The target is the bacterial ribosomal silencing factor RsfS.

Target sequence: MSIATSPVMPTTTPKLPSSLERAIACARTASQNKATDILVLDLTKITVIFDYFVISTGTSRRQIHAIAEDTDATMRSLGDHRDSIEGYEASKWILQDYGDVLVHVFDPETRDYYKLEELWADAPRIDWQNA

Starting antibody Fv, numbered sequentially along each chain: VH: QVQLVQSGAEVKKPGASVKVSCKASGYNFTFYYINWVRQAPRQGLEWMGMINPFSGTTRYAQKFKDRVTMTRDTSTSTVYMELSSLRSEDTAVYYCARSLGHTPGDYAFAYWGQGTLVTVSS VL: DIVMTQTPLSLSVTPGQPASISCRSSESSRRPKRNLLLYWYLHKPGQPPQLLIYLVSNLYSGVPDRFSGSGSGTDFTLKISRVEAEDVGVYYCMQIPGYLATFGGGTKVEIK

The predicted pose of the binder on its target:
Amino acid sequence: MSIATSPVMPTTTPKLPSSLERAIACARTASQNKATDILVLDLTKITVIFDYFVISTGTSRRQIHAIAEDTDATMRSLGDHRDSIEGYEASKWILQDYGDVLVHVFDPETRDYYKLEELWADAPRIDWQNA
Amino acid sequence: QVQLVQSGAEVKKPGASVKVSCKASGYNFTFYYINWVRQAPRQGLEWMGMINPFSGTTRYAQKFKDRVTMTRDTSTSTVYMELSSLRSEDTAVYYCARSLGHTPGDYAFAYWGQGTLVTVSS
Amino acid sequence: DIVMTQTPLSLSVTPGQPASISCRSSESSRRPKRNLLLYWYLHKPGQPPQLLIYLVSNLYSGVPDRFSGSGSGTDFTLKISRVEAEDVGVYYCMQIPGYLATFGGGTKVEIK
């Protein structure tokens, strides 16, 4: 019976998945937290600054916090990190900035008031469920 | 037409505080950041900070963070900048400026108030 | 905080001649697309500053096409193809890579 020795493997940081892959992961994370009205907007042909918006709606402060926190955990597991967060405490409109992917989590009243997706109506919508 | 109208000129003693107002009209007040920029005599433009009028969230330049407070009143569509512990070096024209939007890529300052002269003298 | 360095500090230009203004930031963003958050303003005495160029190279509404912007990374340039009397004032670059805006020191443009 031979004893196999495992070499000590160097730890490497995985290459960051594409902005599309990260955006889809954020949408799926929102869905797992029971968010509604989940959209992934493709901005790559509209602006040079952002690639994707991920937009979702939660109905309570607790749920909105969970969506935001789990989104951040998902992105960290993919090797990314958040550059900025705004609106977390009030939880009416949370914006999580990952550079090329922006994650927007709204309560229902604020979602309907701002209609962010209508301001970006020319952006194609990604079929994140079947990707 | 977007307008930003600021409060009038002020003369202050060293050690006092000043609060400059910026009243917005012609757009949805809570959709856009308001920035504060000053220019002292014979100096360049200096960014002081910004406020998101929806949330009240602020971000301040390091130089001013211990002395500046920015607030807003959504019922009057007005932003305030208060600078405390005034020194003669704070003599400047103070401007408010609206961003193009609410996200980082929309930070161009396209609309400016008329400016407010604050003079600090003993 | 990022330091934005403009050169030259001043220009004296014969009307109709070109002008070129350089702006260099002390740092590059770890997100390279955020280096593109670079803007140019003209400040005339007695008036508020006015936006000329946004996102490096886009002319703001109403700005004459004799103005152009270019650059990448940490190095950016504003050009005026033919300087006119109305172009006199102080030009500023501004960058916002991390939610903190920083203006350059300014470049004064005068007519000879």
């Amino acid at each position: 019976m031979s004893i196999a020795t495992s070499p000590v493997m160097p730890t490497t940081t995985p290459k960051l998945p594409s902005s599309l892959e990260r955006a889809i992961a954020c949408a799926r994370t929102a869905s797992q937290n029971k968010a509604t009205d989940i959209l992934v907007l493709d901005l790559t042909k509209i602006t040079v600054i952002f690639d994707y918006f991920v937009i979702s709606t939660g109905t309570s402060r607790r749920q909105i916090h969970a969506i935001a926190e789990d989104t951040d955990a998902t992105m960290r597991s993919l090797g990314d990190h958040r550059d900025s967060i705004e609106g977390y405490e009030a939880s009416k409109w949370i914006l999580q900035d990952y550079g090329d992917v922006l994650v927007h989590v709204f309560d229902p009243e604020t979602r309907d008031y701002y209609k962010l997706e209508e301001l970006w109506a020319d952006a194609p919508r990604i079929d994140w469920q079947n990707a | 037409q977007v307008q930003l109208v600021q409060s009038g000129a002020e003369v202050k003693k060293p050690g006092a505080s000043v609060k400059v107002s910026c009243k917005a009209s012609g757009y949805n007040f809570t959709f856009y950041y308001i920035n504060w920029v000053r220019q002292a005599p014979r100096q360049g433009l200096e960014w002081m900070g910004m406020i998101n009028p929806f949330s009240g969230t602020t971000r301040y330049a390091q130089k001013f963070k211990d002395r500046v407070t920015m607030t807003r009143d959504t019922s009057t569509s007005t932003v305030y900048m208060e600078l405390s512990s005034l020194r003669s070096e704070d003599t400047a024209v103070y401007y408010c400026a609206r961003s193009l939007g609410h996200t980082p890529g929309d930070y161009a300052f396209a609309y400016w108030g008329q400016g407010t002269l604050v003079t600090v003298s003993s | 905080d990022i330091v934005m360095t403009q050169t030259p500090l001043s220009l004296s230009v014969t009307p109709g001649q070109p002008a070129s203004i350089s702006c260099r930031s002390s740092e590059s963003s770890r997100r390279p697309k955020r280096n593109l958050l670079l803007y140019w303003y003209l400040h005339k005495p007695g008036q508020p500053p006015q936006l000329l160029i946004y996102l490096v190279s886009n002319l703001y509404s109403g700005v004459p096409d004799r103005f152009s912007g270019s650059g990448s990374g940490t190095d950016f340039t504003l050009k005026i193809s033919r300087v006119e009397a109305e172009d006199v004032g102080v030009y500023y670059c501004m960058q916002i890579p991390g939610y903190l805006a920083t203006f350059g020191g300014g470049t004064k443009v005068e007519i000879k």

All structures and effects on binding described here are a prediction model's estimates, not measurements.

## Step 1: heavy N28Y

Q: Heavy Asn28, in CDR-H1, hydrogen-bonds to target Tyr113. What happens when it becomes tyrosine?

A: The mutant is predicted to bind worse, so the starting design remains the reference, the best so far. Heavy Tyr28 finds no lasting partner, and heavy Pro104 loses contact with target Phe50. The ring probably cannot reproduce the small amide's hydrogen bond.

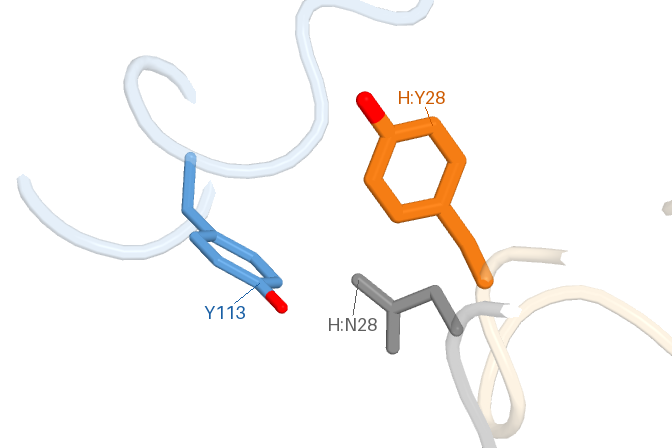
Heavy N28Y beside target Tyr113, with the old side chain in gray, the new one in orange and the target in blue. These views use one predicted model apiece and draw its polar contacts as dashes; the text goes by what most predictions agree on, which may be fewer bonds.

## Step 2: light R34Y

Q: Light Arg34, in CDR-L1, forms a salt bridge with target Asp97 and rests against target Gly99, hydrogen-bonding to its backbone. How does tyrosine compare?

A: It is strongly disfavored by the calculation, and the reference stays. The mutant cannot be placed reliably on the target, so its contacts are unknown. Losing the positive charge opposite target Asp97 is a plausible cause.

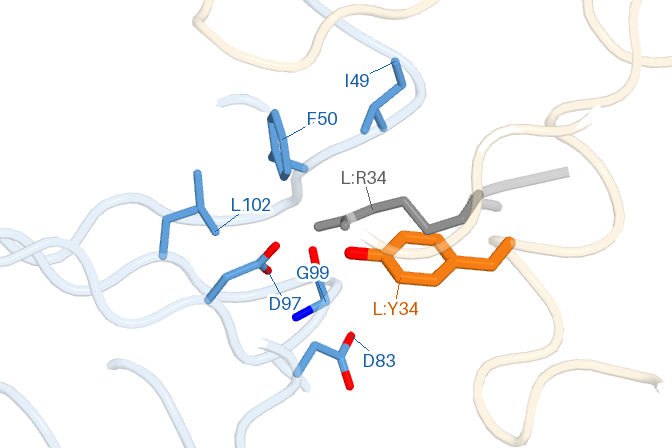
Light R34Y with target residues including Asp83, Asp97 and Gly99.

## Step 3: heavy Y33R

Q: Heavy Tyr33, in CDR-H1, lies against target Glu86 and hydrogen-bonds to it. What does arginine do here?

A: Predicted binding is about the same, and tyrosine is retained. Heavy Arg33 makes a salt bridge with target Glu86, but packing is lost between heavy Phe31 and target Tyr113 and between heavy Thr57 and target Glu86. The gain and the losses may cancel.

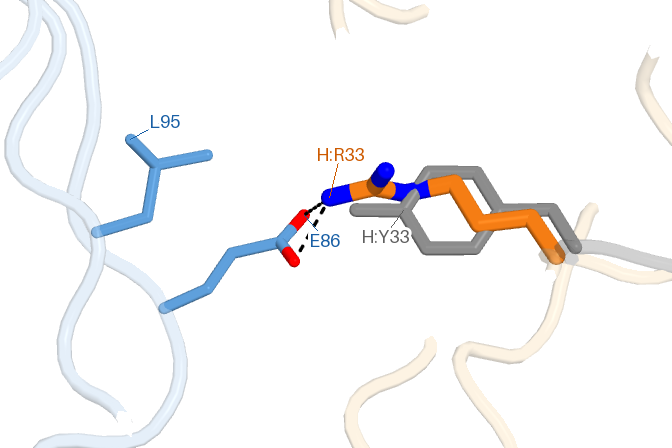
Heavy Y33R with target Glu86 and Leu95.

## Step 4: heavy S55L + light G98N

Q: Heavy Ser55, in CDR-H2, only grazes target Glu86, while light Gly98, in CDR-L3, has no consistent target partner. What if they become leucine and asparagine, respectively?

A: The pair is expected to help, and this design becomes the reference. Heavy Leu55 packs against target Glu86, whereas light Asn98 still lacks a partner. Heavy Thr57 also gains a hydrogen bond to target Glu86, and heavy His102 meets target Tyr114. Leucine may cover the nonpolar stem of the glutamate, but this step cannot separate the two mutations.

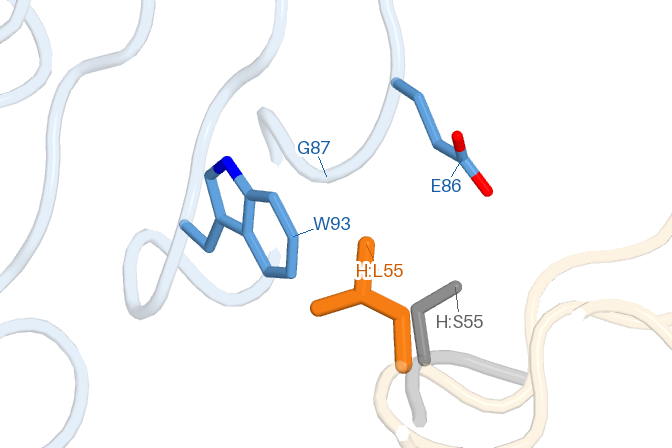
Heavy S55L with target Glu86, Gly87 and Trp93.

## Step 5: heavy N28Y + T57R

Q: Heavy Asn28 hydrogen-bonds to target Tyr113, and heavy Thr57, in CDR-H2, both touches and hydrogen-bonds to target Glu86. How do tyrosine at 28 and arginine at 57 fare together?

A: This design is predicted to bind far worse and is dropped. Heavy Tyr28 again finds no partner. Heavy Arg57 lies along target Glu86 and forms a salt bridge, but heavy Asn52 and Leu55 lose hold of that glutamate, and heavy Arg59 loses its hydrogen bond to target Ser84. The long arginine may crowd its neighbors, although N28Y, already disfavored alone, may share the blame.

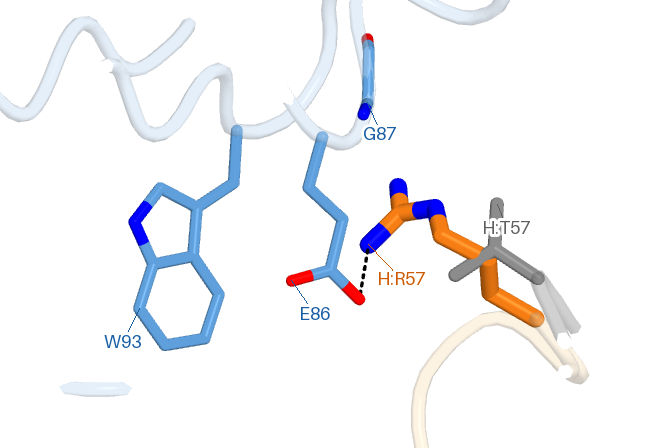
Heavy T57R with target Glu86, Gly87 and Trp93.

## Step 6: light R34Y

Q: In the current reference, light Arg34 still pairs with target Asp97 and holds the backbone of target Gly99. What does tyrosine do in this background?

A: It is expected to hurt badly, so arginine stays. This time light Tyr34 hydrogen-bonds to target Asp83 and Asp97 and rests against target Asp83 and Gly99. Heavy Pro104 gains contact with target Leu95, while light Leu36 leaves target Ile49. A neutral hydroxyl seems a poor substitute for a positive charge on this acidic patch.

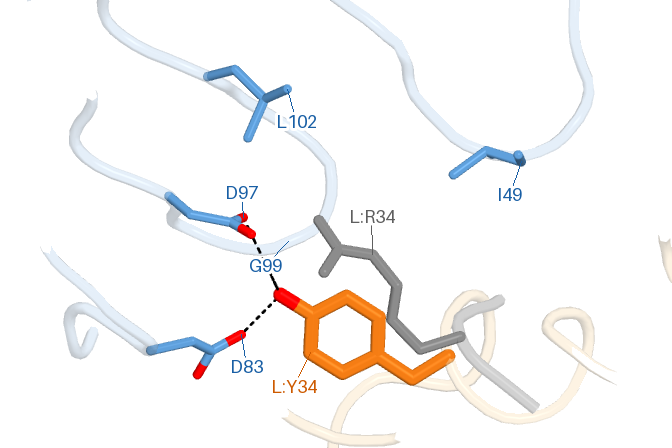
Light R34Y with target Ile49, Asp83, Asp97, Gly99 and Leu102.

## Step 7: heavy G105A + light L36R

Q: Heavy Gly105, in CDR-H3, just brushes target Ile49 and Phe50, and light Leu36, in CDR-L1, sits against target Val48 and Ile49. What follows from alanine and arginine in their respective places?

A: The calculation shows no clear preference, and neither mutation is kept. Heavy Ala105 reaches target Phe50, but light Arg36 only skims target Val48 and Ile49. Nonpolar contact gained at one position may offset that lost at the other.

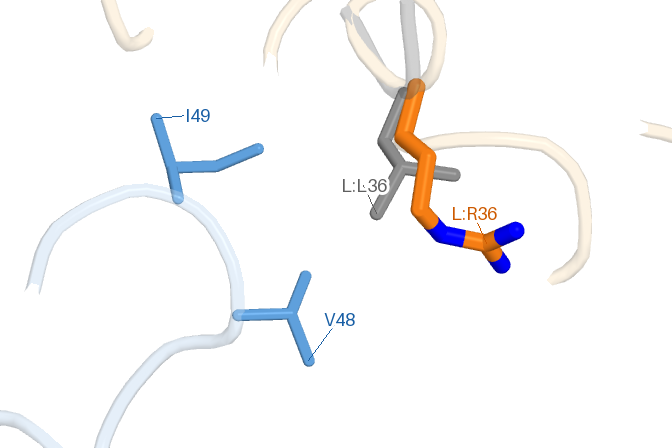
Light L36R with target Val48 and Ile49.

## Step 8: heavy H102E

Q: Heavy His102, in CDR-H3, hydrogen-bonds to target Tyr114 and nestles against target Tyr114, Leu116 and Leu119. What is the effect of glutamate?

A: The mutant is predicted to bind better and becomes the reference. Heavy Glu102 itself retains only the contact with target Leu119. However, the backbone of heavy Thr103 now hydrogen-bonds to target Tyr114, and heavy Pro104 reaches target Phe53 and His104. Some packing is lost, including heavy Phe31 against target Tyr113 and heavy Thr103 against target Phe53. With no new salt bridge, the benefit may come from how the loop settles.

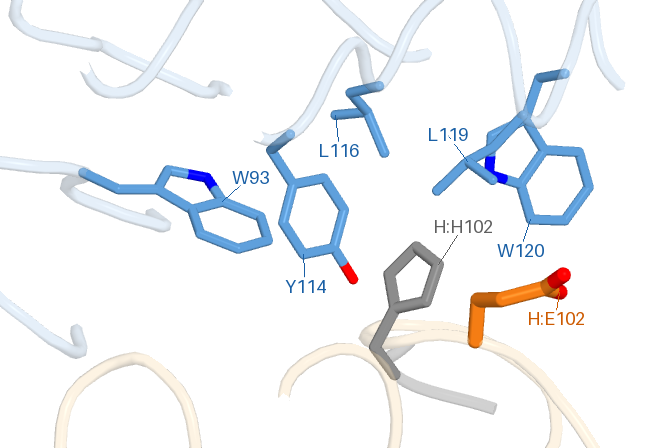
Heavy H102E with target residues including Tyr114, Leu116 and Leu119.

## Step 9: heavy L55F

Q: Heavy Leu55 rests on target Glu86. How does phenylalanine fare in its place?

A: The mutation is strongly disfavored by the calculation, and leucine remains. Heavy Phe55 touches target Glu86, Gly87 and Trp93, but heavy Phe54, heavy Thr57 and light Tyr99 lose their packing against target Tyr113, Glu86 and Ser84, respectively. The bulky ring probably makes room for itself at the expense of the wider fit.

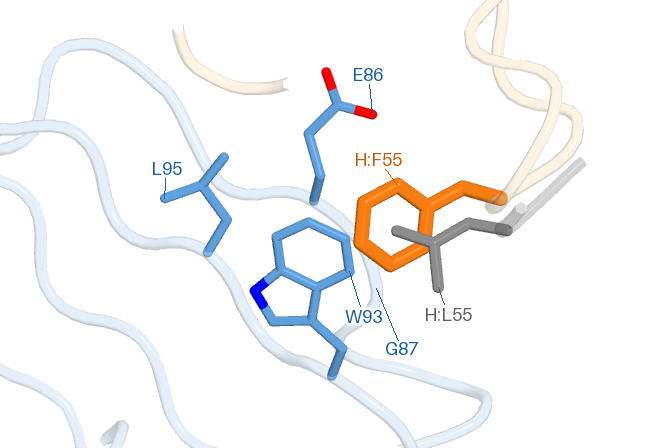
Heavy L55F with target Glu86, Gly87, Trp93 and Leu95.

## Step 10: heavy L55G

Q: What if heavy Leu55, still lying against target Glu86, becomes glycine?

A: The design is predicted to bind much worse and is set aside. Heavy Gly55 makes no stable contact. The hydrogen bonds from heavy Thr57 to target Glu86 and from the heavy Thr103 backbone to target Tyr114 also disappear. Together with the serine and phenylalanine designs, this suggests that leucine is large enough to reach the target without crowding it.

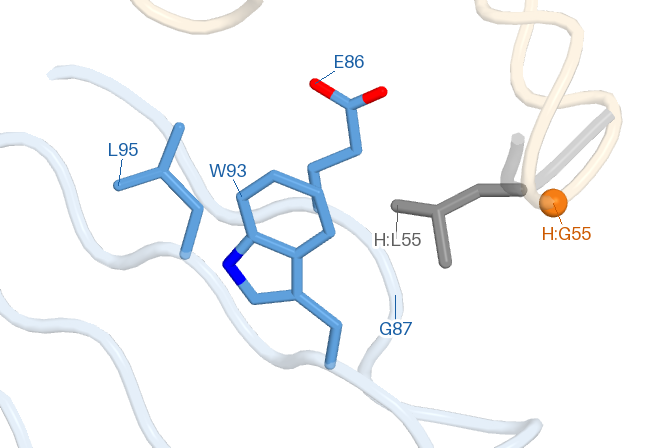
Heavy L55G with target Glu86, Gly87, Trp93 and Leu95.

## Step 11: heavy Y33S

Q: Heavy Tyr33 hydrogen-bonds to target Glu86. What happens with serine, which carries its hydroxyl on a shorter side chain?

A: Serine is expected to hurt greatly, leaving the reference unchanged. Heavy Ser33 no longer engages the target, heavy Thr103 loses its backbone bond to target Tyr114, and heavy Pro104 leaves target Leu102 and His104. Since arginine is tolerated in step 3, a long side chain may be what matters, perhaps partly to support CDR-H3.

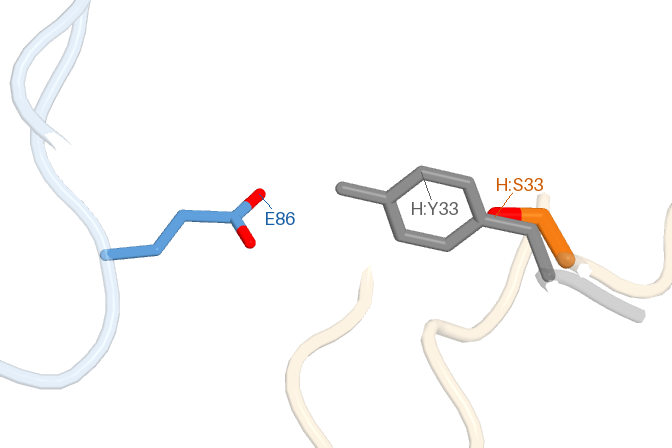
Heavy Y33S with target Glu86.

## Step 12: heavy T57L

Q: Heavy Thr57 offers target Glu86 both packing and a hydrogen bond. How does leucine compare?

A: The leucine design is predicted to bind far worse, so threonine stays. Heavy Leu57 touches target Glu86 but cannot hydrogen-bond through its side chain. Heavy Asn52 and Leu55 lose that glutamate too, and heavy Thr103 loses its bond to target Tyr114. As with arginine in step 5, a larger residue seems to upset a closely fitted polar cluster.

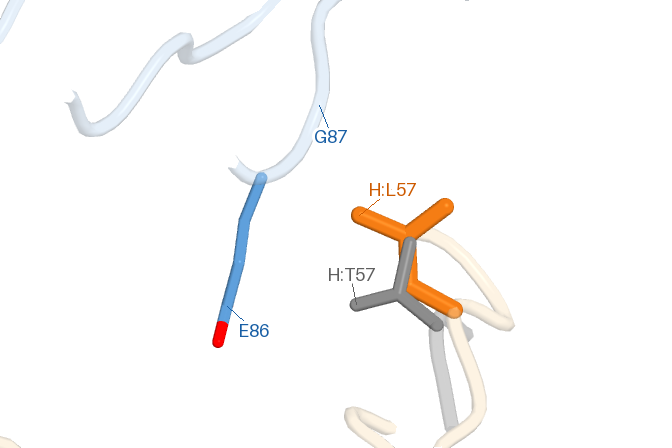
Heavy T57L with target Glu86 and Gly87.

## Step 13: heavy T30V

Q: Heavy Thr30, in CDR-H1, hydrogen-bonds to target Tyr113. What does valine, similar in shape but nonpolar, do here?

A: It is heavily disfavored by the calculation and is not kept. The antibody shifts on the target, and heavy Val30 meets target Tyr114. Heavy Phe31 trades target Leu119 for Trp93 and Leu116, while heavy Phe54 trades target Tyr113 for Lys92. The threonine hydroxyl may help set the antibody's orientation in this reference.

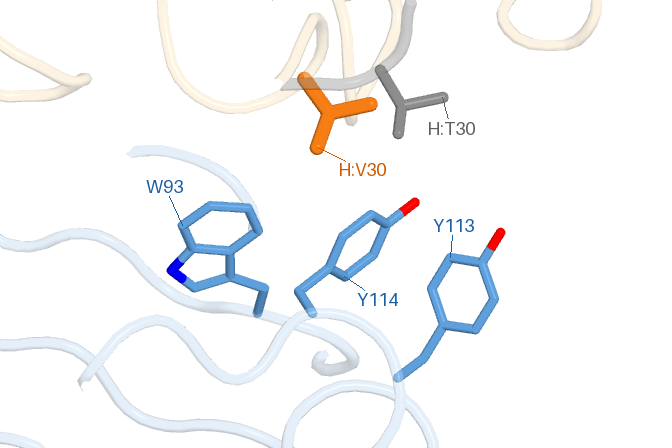
Heavy T30V with target Trp93, Tyr113 and Tyr114.

## Step 14: heavy T103I

Q: Heavy Thr103, in CDR-H3, hydrogen-bonds through its backbone to target Tyr114. What happens when it becomes isoleucine?

A: The mutation is favored by the calculation and joins the reference. Heavy Ile103 preserves the backbone bond and adds packing against target Trp93. Heavy Phe31 regains target Tyr113 and light Arg30 engages target His81, although heavy Tyr33 loses its hydrogen bond to target Glu86. The larger nonpolar side chain probably covers the tryptophan ring better than threonine can.

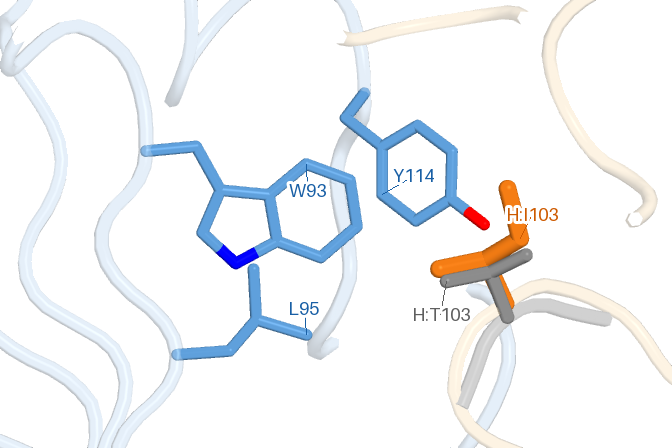
Heavy T103I with target Trp93, Leu95 and Tyr114.

## Step 15: heavy F31M

Q: Heavy Phe31, in CDR-H1, lies against target Tyr113, Tyr114 and Leu119, and its backbone hydrogen-bonds to target Tyr114. How does methionine fare?

A: It is expected neither to help nor to hurt appreciably, so phenylalanine stays. Heavy Met31 still packs against target Tyr114 and Leu119, without the other contacts. A flexible hydrophobic side chain apparently covers enough of this surface.

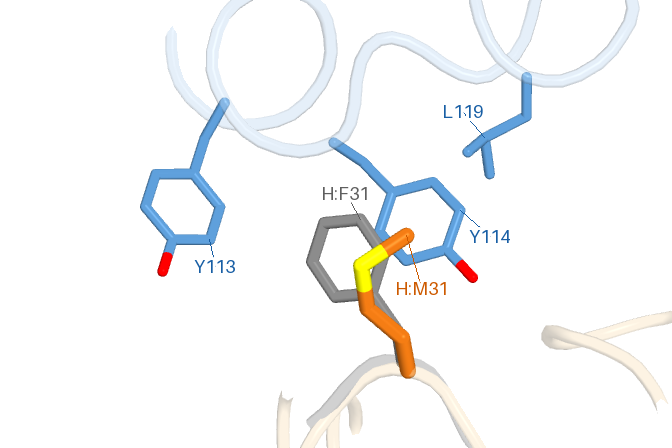
Heavy F31M with target Tyr113, Tyr114 and Leu119.

## Step 16: heavy P104L

Q: Heavy Pro104, in CDR-H3, sits among target Phe50, Phe53, Leu95, Leu102 and His104. What is the effect of leucine?

A: The mutant is predicted to bind much worse, and proline is retained. Heavy Leu104 keeps target Leu95, Leu102 and His104 but misses the phenylalanines. Heavy Phe31 loses its backbone bond to target Tyr114, and heavy Asp106 leaves target Ile49. Proline's compact ring likely both fits this patch and holds the loop in shape.

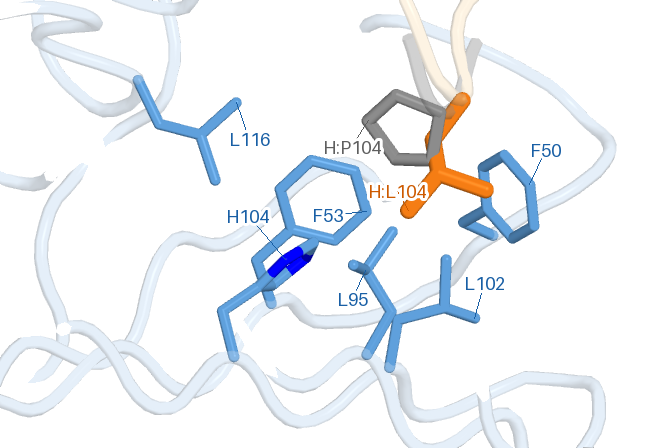
Heavy P104L with target Phe50, Phe53, Leu95, Leu102 and His104.

## The resulting design

The best design is the reference from step 14, carrying heavy S55L + H102E + T103I and light G98N. It is predicted to bind far better than the starting antibody.

Its sequence: VH: QVQLVQSGAEVKKPGASVKVSCKASGYNFTFYYINWVRQAPRQGLEWMGMINPFLGTTRYAQKFKDRVTMTRDTSTSTVYMELSSLRSEDTAVYYCARSLGEIPGDYAFAYWGQGTLVTVSS VL: DIVMTQTPLSLSVTPGQPASISCRSSESSRRPKRNLLLYWYLHKPGQPPQLLIYLVSNLYSGVPDRFSGSGSGTDFTLKISRVEAEDVGVYYCMQIPNYLATFGGGTKVEIK

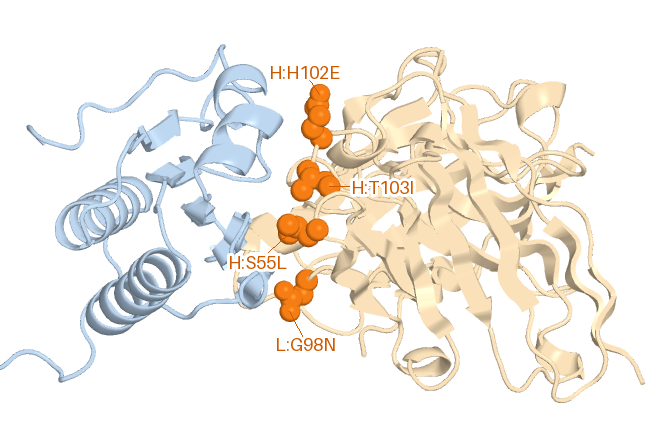
The whole final complex, with the target in pale blue, the antibody in pale orange and the side chains that differ from the start as orange spheres.

## What RsfS wants from a binder

On the target's acidic surface, the predictions favor positive charge from CDR-L1. Light Arg34 pairs with target Asp97, and tyrosine there is strongly disfavored. Light Arg30, Arg31 and Lys33 also form modelled salt bridges, though they are untested by mutation.

On the hydrophobic surface, they favor compact proline at heavy 104 and isoleucine at heavy 103 against target Trp93. Either phenylalanine or methionine suits heavy 31, beside target Tyr114 and Leu119. Glutamate is preferred to histidine at heavy 102, possibly through loop shape.

Around target Glu86, they favor a medium-sized nonpolar residue at heavy 55 and a small hydrogen-bonding one at heavy 57, alongside heavy Asn52 and a long side chain at heavy 33.

The predictions argue against crowding this cluster, shrinking heavy 33 or 55, or removing the hydroxyl at heavy 30. A new contact or salt bridge is not enough in itself, and its expected value depends on what the rest of the interface gives up.